# Interface Requirements of a Minibinder Against a DUF3800 Protein

The target is a DUF3800 domain-containing protein from Bacteroidota. Its binding site is a largely helical surface rich in tyrosine and lysine, bordered by loops and the C-terminal tail.

Target sequence: MSKTFNIYCDESSHLENDHKQFMVLGSVSSAYNQVKRHHERIKELKKKHRFYAEIKWSNVSSSQYEFYKELLEYFFDTDLKFRAVMVNKHQIRNEDYGQSYDDFYYKMYYQLLNHKINSTYFYNVYLDIKDTLSAYKVNKLKEILNTKYGVFRNVQNIRSHESILLQLADVISGLLSYHHNDADKKVKAKTDLIKLVQKHCDHDLNGSSPYGEEKVNLFFIDLK

Starting 64-residue minibinder: MSDDLTIVFIEAEDGYEVPVVIEPKGSRLKVDMWNERNSFIVVVDEPLSPEELVALWERLKRER

The two are predicted to dock like this:
């Protein structure tokens, strides 16, 4: 029986001129048949903590810390997986003929998604691409992936409030951005969550993961 | 979206795969090639064979 996986992608610090050194393209993946269970479990967690807002890294504070801690522990205790491409913006070379930032982005999404693809499975990819990737480039990405593999049934935009797993991708991507980009790190709840993730991963989050790492896979791309 | 899109995967001399996307740009062709380490966009006047694409990739790497 062929398995299907859903991949929910979000971006942090993605603007060319936002004064952040690192861009994060992150994704959370789940077996298709577990998505409803994860949705229900995370909604129960929100009720437990009286958490009525959208799950979002930028809003992490001391009053919300226990919710976000248990959310991340849920991620580590389940089959959910995360992968990110970490891009040093100083390495971006747009001096190539005609390369727009949009051209650069779909290539980075290719690098995010072209990892441990099993041709006996199917994949649905859901992107929260704000203004960074046109519908044309989303379809181009789908065509490239399917020329290689032929197993990507959906590659499409969705809105973050439509998927709690996309909101989870926002949290982990935002955590990585804060870890690498924020000079002051004044929000203790955020730094405590970073330490939690470092402990679960047994990793400082400062370099690429081994290729085969499945739980939190980081790829610090080295653009020449 | 574009029926004019040509997608080819070539193997660089170091053995790494390079996706290549080719599409019209006026009367010429936009050739977009990348892997995990290098990314190039060039405009060419005529279609290139797979062997010519490999040669182009290797030349652009040397010229960086």
């Amino acid at each position: 029986m062929s398995k299907t996986f859903n991949i929910y992608c979000d971006e942090s610090s993605h603007l060319e001129n936002d004064h952040k050194q690192f861009m994060v393209l992150g994704s959370v993946s789940s077996a298709y048949n577990q998505v409803k269970r994860h949705h229900e479990r995370i909604k129960e967690l929100k009720k437990k903590h009286r958490f009525y807002a959208e799950i979002k890294w930028s809003n992490v504070s001391s009053s919300q810390y226990e919710f976000y801690k248990e959310l991340l522990e849920y991620f580590f205790d389940t089959d959910l997986k995360f992968r990110a491409v970490m891009v040093n913006k100083h390495q971006i070379r747009n001096e190539d003929y005609g390369q727009s930032y949009d051209d650069f982005y779909y290539k980075m999404y290719y690098q995010l998604l072209n990892h441990k693809i099993n041709s006996t499975y199917f994949y649905n990819v859901y992107l929260d691409i704000k203004d960074t990737l046109s519908a044309y480039k989303v379809n181009k990405l789908k065509e490239i992936l399917n020329t290689k593999y032929g197993v990507f049934r959906n590659v499409q935009n969705i809105r973050s409030h439509e998927s709690i797993l996309l909101q989870l991708a926002d949290v982990i991507s935002g955590l990585l951005s804060y870890h690498h980009n924020d000079a002051d790190k004044k929000v203790k709840a955020k730094t405590d969550l970073i330490k939690l993730v470092q402990k679960h991963c047994d990793h400082d989050l400062n370099g690429s993961s081994p290729y085969g790492e499945e739980k939190v896979n980081l790829f610090f791309i080295d653009l020449k | 979206m574009s029926d004019d899109l040509t997608i080819v995967f070539i193997e660089a001399e170091d053995g790494y795969e390079v996706p290549v996307v080719i599409e019209p740009k006026g009367s010429r062709l936009k050739v977009d090639m990348w892997n995990e380490r290098n990314s190039f966009i060039v405009v060419v006047d005529e279609p290139l064979s797979p062997e010519e694409l490999v040669a182009l990739w290797e030349r652009l790497k040397r010229e960086r």

All structures and binding outcomes here are computational predictions rather than measurements. Substitutions always refer to the binder, and each mutant is built from and compared with the running best, initially the starting design.

## The binder's sheet and an adjoining loop

E23K reverses the charge of a strand 2 glutamate that hydrogen-bonds to target Tyr136 and forms a salt bridge with target Lys140. The substitution is predicted to be very harmful. No reliable binding pose emerges, plausibly because attraction to the target lysine becomes repulsion.

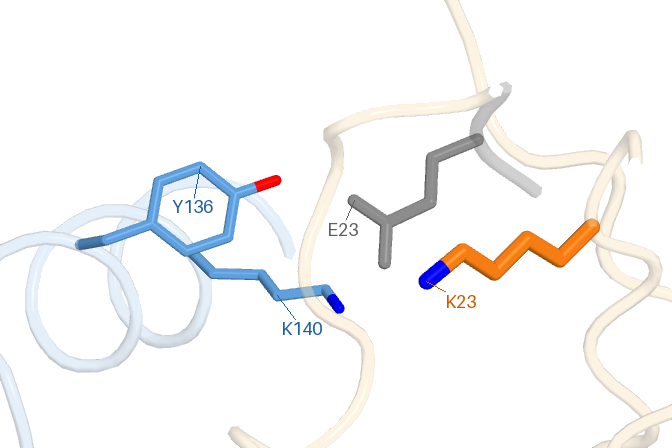
E23K overlaid on the earlier pose, with the old side chain gray, the new one orange, and target Tyr136 and Lys140 blue. Here and below, any dashes link polar atoms that lie close in one sampled model; some don't hold up in repeat predictions, and the text doesn't count them.

R37F replaces a loop arginine whose backbone hydrogen-bonds to that of target Lys224. The predicted effect is neutral, and the arginine stays. Phenylalanine rests against the same lysine and preserves the bond, which needs no particular side chain.

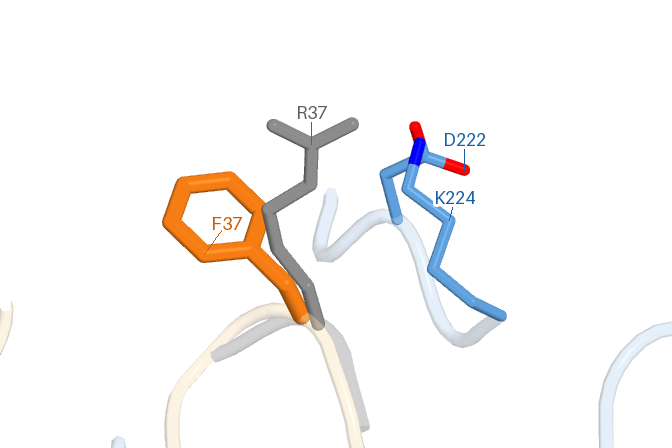
R37F beside target Asp222 and Lys224.

F40P alters a strand 4 residue with no persistent target contact. It is computed to be highly unfavorable, and the binder can no longer be placed with confidence. Proline lacks an amide hydrogen and restricts the backbone, so it probably distorts the strand that presents neighboring interface residues.

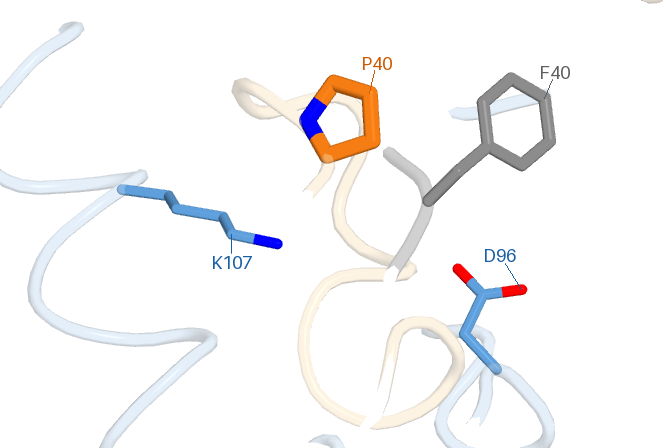
F40P overlaid on the earlier pose, with target Asp96 and Lys107.

In F9S+E17P, the original phenylalanine lies against target Thr147 and Lys148, and the glutamate pairs with that lysine. The predicted effect is strongly negative, with no dependable pose. Lost aromatic packing, a lost salt bridge and a proline in strand 2 could each contribute.

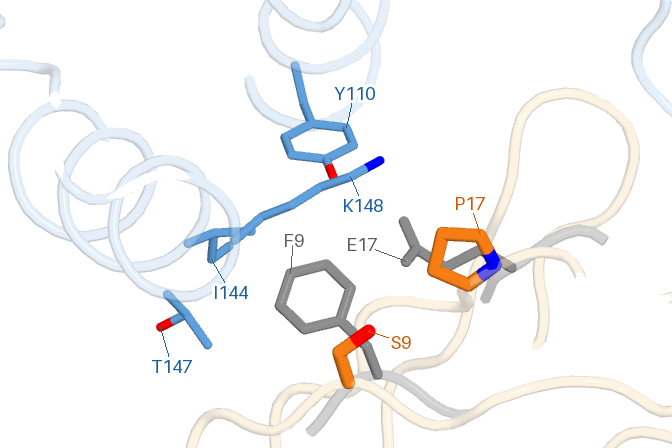
F9S+E17P near target Tyr110, Ile144, Thr147 and Lys148.

I7N+I41Y exchanges two isoleucines, one on strand 1 against target Glu143, Ile144 and Thr147, the other on strand 4 against target Tyr97 and Gln99. This pair is predicted to be very harmful and leaves the docking uncertain. Polar asparagine may suit the first patch poorly, or tyrosine may crowd the second.

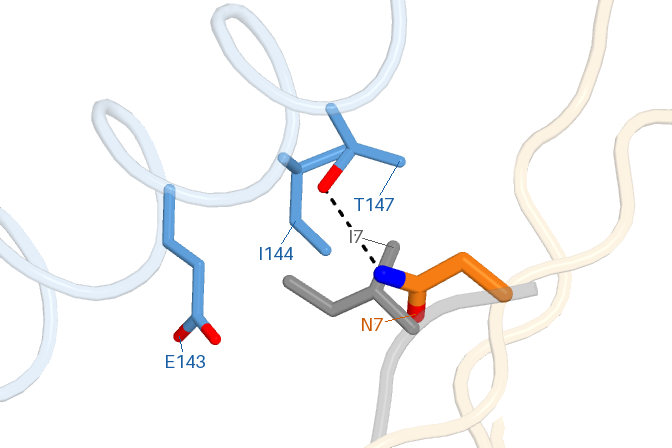
I7N facing target Glu143, Ile144 and Thr147.

## The central patch and positions away from the target

L5M+W34F changes a loop leucine touching target Lys140 and a strand 3 tryptophan seated among target Tyr106, Lys107, Tyr110 and Ile144. The mutant is computed to be favorable and becomes the running best. Both new residues keep the same partners, while binder Lys30 loses its salt bridge to target Asp103. The smaller ring may fit more comfortably, or flexible methionine may follow the lysine's hydrocarbon stem better, but neither can be credited alone.

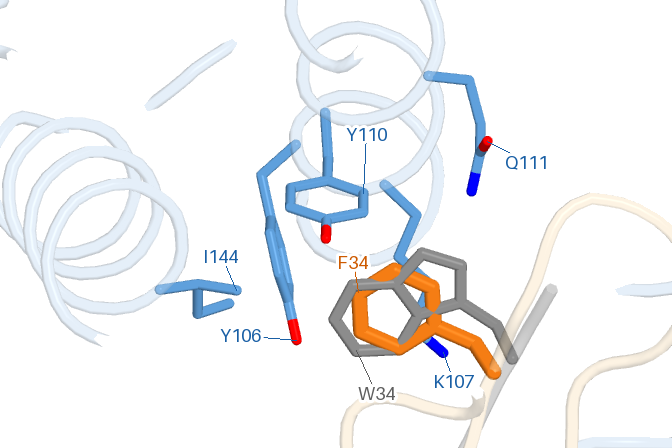
W34F among target Tyr106, Lys107, Tyr110, Gln111 and Ile144.

I22T affects a strand 2 isoleucine that makes no lasting contact with the target. It is predicted to be harmless but brings no gain, so the running best stands. Threonine also stays out of the interface, which probably explains the indifference.

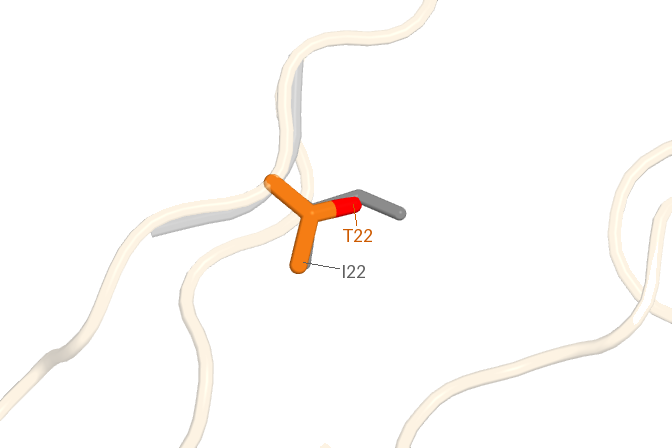
I22T, with no target residue close enough to show.

Y16R replaces another strand 2 residue lacking a stable target partner. Here the predicted effect is positive, and the substitution is carried forward. The new arginine has no such partner either, although binder Arg37 gains a hydrogen bond to the backbone of target Asp222. Any benefit seems indirect, since local contacts do not explain it.

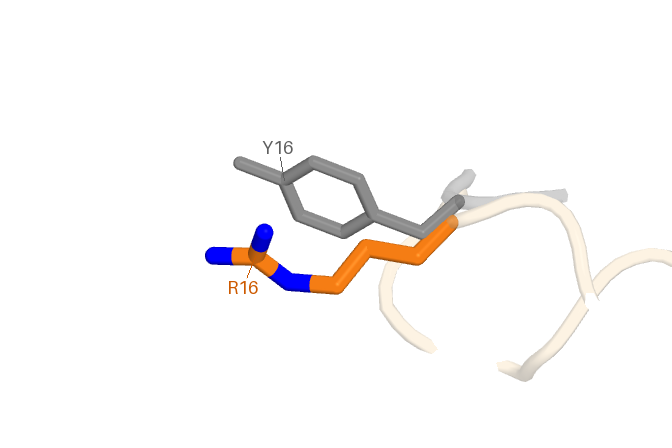
Y16R, with no target residue within drawing range.

## Contacts across the face of the sheet

F9Y+V21E+K30Q+I41V spans all four strands. Beforehand, binder Phe9 meets target Thr147 and Lys148, and binder Val21 covers target Lys140 and Ile144. Binder Lys30 only grazes target Asp103, while binder Ile41 now lies against target Gln99 and Asp103. The combination is computed to be highly unfavorable.

The new tyrosine keeps its packing and hydrogen-bonds to target Tyr110 and the Ile144 backbone, while the glutamate bonds to target Tyr106 and pairs with Lys140. The glutamine has no regular partner, and the valine touches target Tyr97. However, hydrogen bonds from binder Glu23 to target Tyr136 and from binder Asp32 to target Tyr106 disappear. Burying a charge beside target Ile144 may cost more than the new bonds repay, though no substitution is isolated.

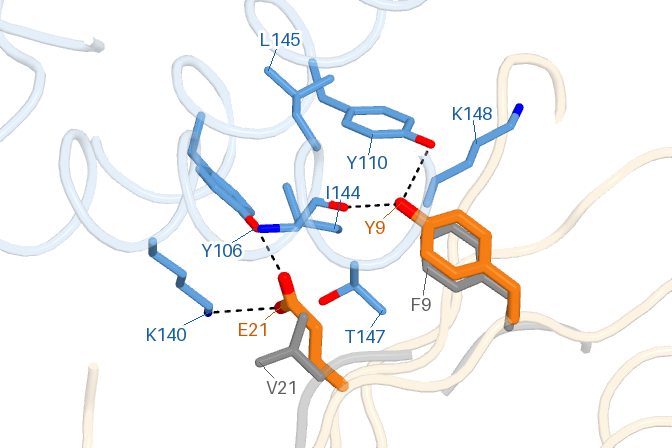
F9Y+V21E with target Tyr106, Tyr110, Lys140, Ile144, Thr147 and Lys148.

D32W+S39Q alters a polar cluster. The aspartate hydrogen-bonds to target Tyr106 and pairs with Lys107, despite the nearby negative charge of target Asp103, and the serine bonds to target Gln99 and Lys107. The predicted effect is strongly negative. No credible complex is obtained, suggesting that larger side chains disrupt the network around target Lys107.

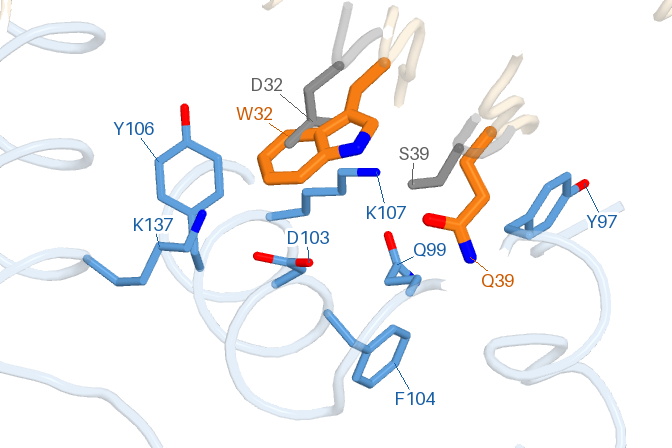
D32W+S39Q near target Tyr97, Gln99, Asp103, Tyr106 and Lys107.

## The loop facing the target's C terminus

R37Y removes an arginine that, in the running best, has a salt bridge and a hydrogen bond to target Asp222, as well as packing and a backbone bond with target Lys224. The change is predicted to be harmful. Tyrosine keeps the packing and backbone bond but loses the aspartate. Phenylalanine may have been tolerated earlier because the arginine had not yet engaged that aspartate, although the two rings are never compared in the same background.

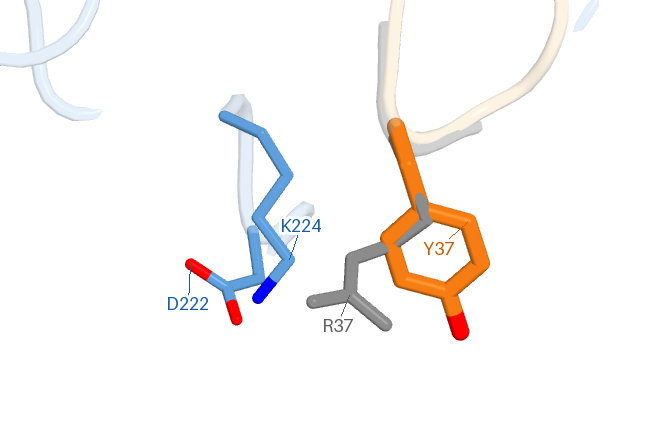
R37Y beside target Asp222 and Lys224.

E36F+I41R replaces a loop glutamate resting on target Phe219 and Ile221, together with the isoleucine against target Gln99 and Asp103. This mutant is computed to be very unfavorable. Phenylalanine keeps the loop's partners and arginine forms a salt bridge with target Asp103, but binder Ser39 loses its bond to target Gln99, and binder Phe40 loses the contact it had acquired with target Tyr97. The long arginine may displace its strand 4 neighbors, though the loop substitution could also contribute.

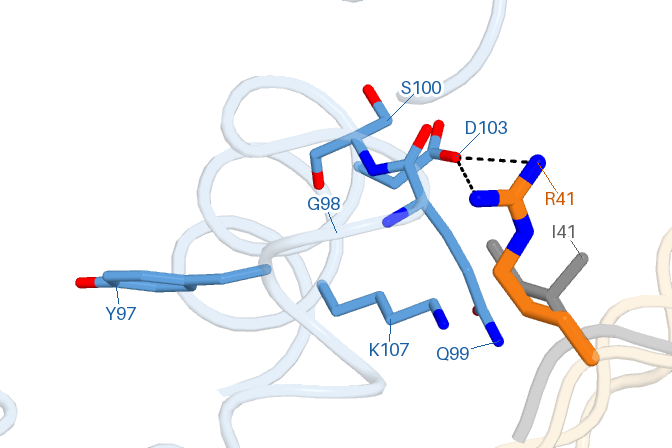
I41R with target Tyr97, Gln99, Asp103 and Lys107.

## The helix-facing surface and its margins

M5F+T6Q+F34W+I41V changes the methionine on target Lys140, a strand 1 threonine without a regular partner, the phenylalanine among target Tyr106, Lys107, Tyr110 and Ile144, and the isoleucine on target Gln99 and Asp103. Together they are predicted to be very harmful, and the binding mode becomes unclear. Tryptophan was accommodated in the starting design, so its return alone seems an unlikely explanation.

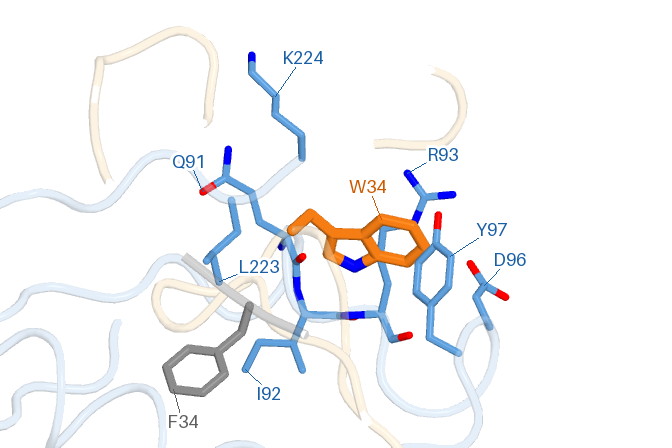
F34W overlaid on the earlier pose, with target Gln91, Ile92, Arg93, Asp96, Tyr97, Leu223 and Lys224.

E17F+E23L puts hydrophobic residues in place of two strand 2 glutamates, the first paired with target Lys148 and the second with target Lys140 and Tyr136. The predicted effect is sharply negative, and no trustworthy pose remains. As with the earlier substitutions at these positions, the likely cost is leaving target lysines without these acidic partners.

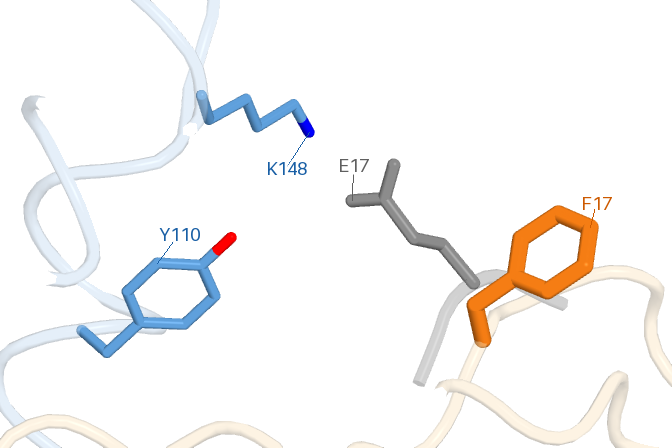
E17F overlaid on the earlier pose, with target Tyr110 and Lys148.

I22T+K25D+N35D+E46R changes two strand 2 residues and two loop residues. Of these, only the asparagine reaches the target, brushing its Gln111. The set is predicted to be helpful and becomes the running best. Binder Asp35 keeps that light touch and the others stay out of contact. Elsewhere, binder Met5 gains packing against target Tyr136, and binder Glu36 loses contact with target Ile221. Redistributed surface charge might help, since I22T alone was neutral earlier, but the contacts offer no clear cause.

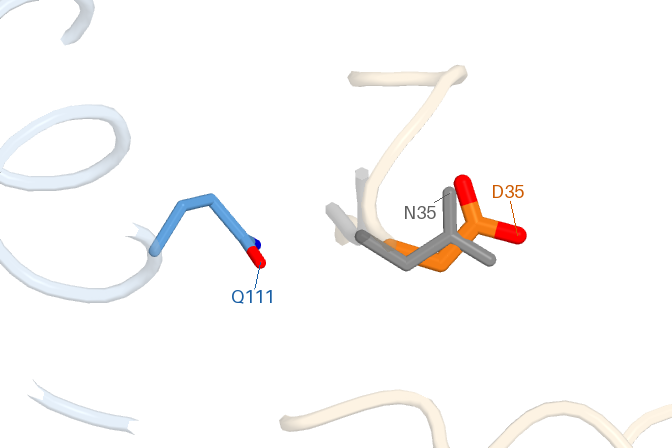
N35D beside target Gln111.

E23D+S39N shortens the glutamate engaging target Tyr136 and Lys140 and enlarges the serine bonded to target Gln99 and Lys107. The pair is computed to be highly unfavorable. Aspartate retains the hydrogen bond and salt bridge, but neither it nor binder Met5 packs against target Tyr136. Asparagine loses the serine's bonds and only skims target Tyr97, Gln99, Lys107 and Leu223. Side-chain length therefore seems to matter at one or both positions.

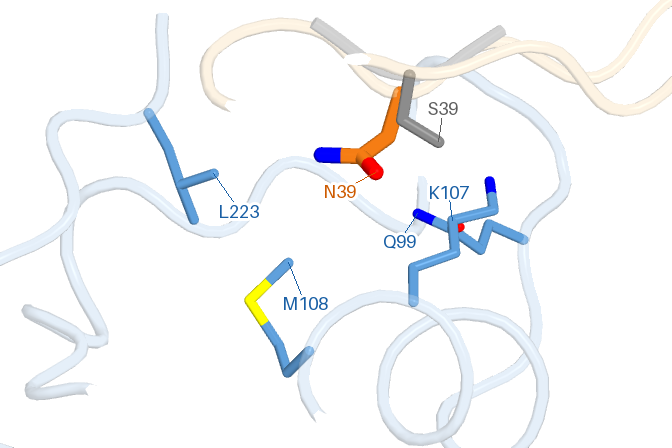
S39N with target Gln99, Lys107, Met108 and Leu223.

## The whole interface

The best design overall carries L5M+Y16R+I22T+K25D+W34F+N35D+E46R. Its predicted binding is far better than that of the start, and its interface is modelled with confidence.

Final sequence: MSDDMTIVFIEAEDGREVPVVTEPDGSRLKVDMFDERNSFIVVVDRPLSPEELVALWERLKRER

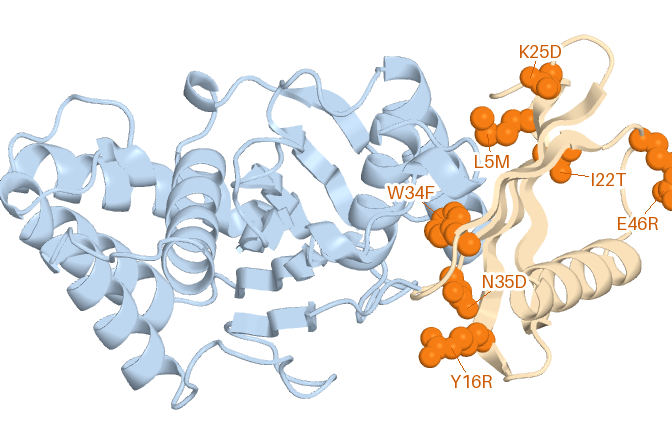
The final complex, with the target pale blue, the binder pale orange, and side chains that differ from the start as orange spheres.

The predictions favor an intact sheet that lays nonpolar side chains across the target's helices. Binder Ile7, Phe9, Pro19, Val21 and Phe34 cover the surface around target Tyr106, Tyr110, Ile144 and Thr147, with binder Met5 and Ile41 on the flanks. Acidic residues border this patch, binder Glu17, Glu23 and Asp32 pairing with target Lys148, Lys140 and Lys107, respectively. The small hydroxyl side chain of binder Ser39 links target Gln99 and Lys107, while binder Arg37 holds the target's tail at Asp222 and Lys224.

The predictions most directly disfavor lysine at binder position 23, proline at 40 and tyrosine in place of the salt-bridged Arg37. Combined mutants also argue against polar residues in the nonpolar patch, removal or shortening of the bordering acids, and added bulk at binder positions 32, 39 and 41. The computed gains come with conservative changes in packing and with substitutions at or beyond the rim, which leave the main polar network in place.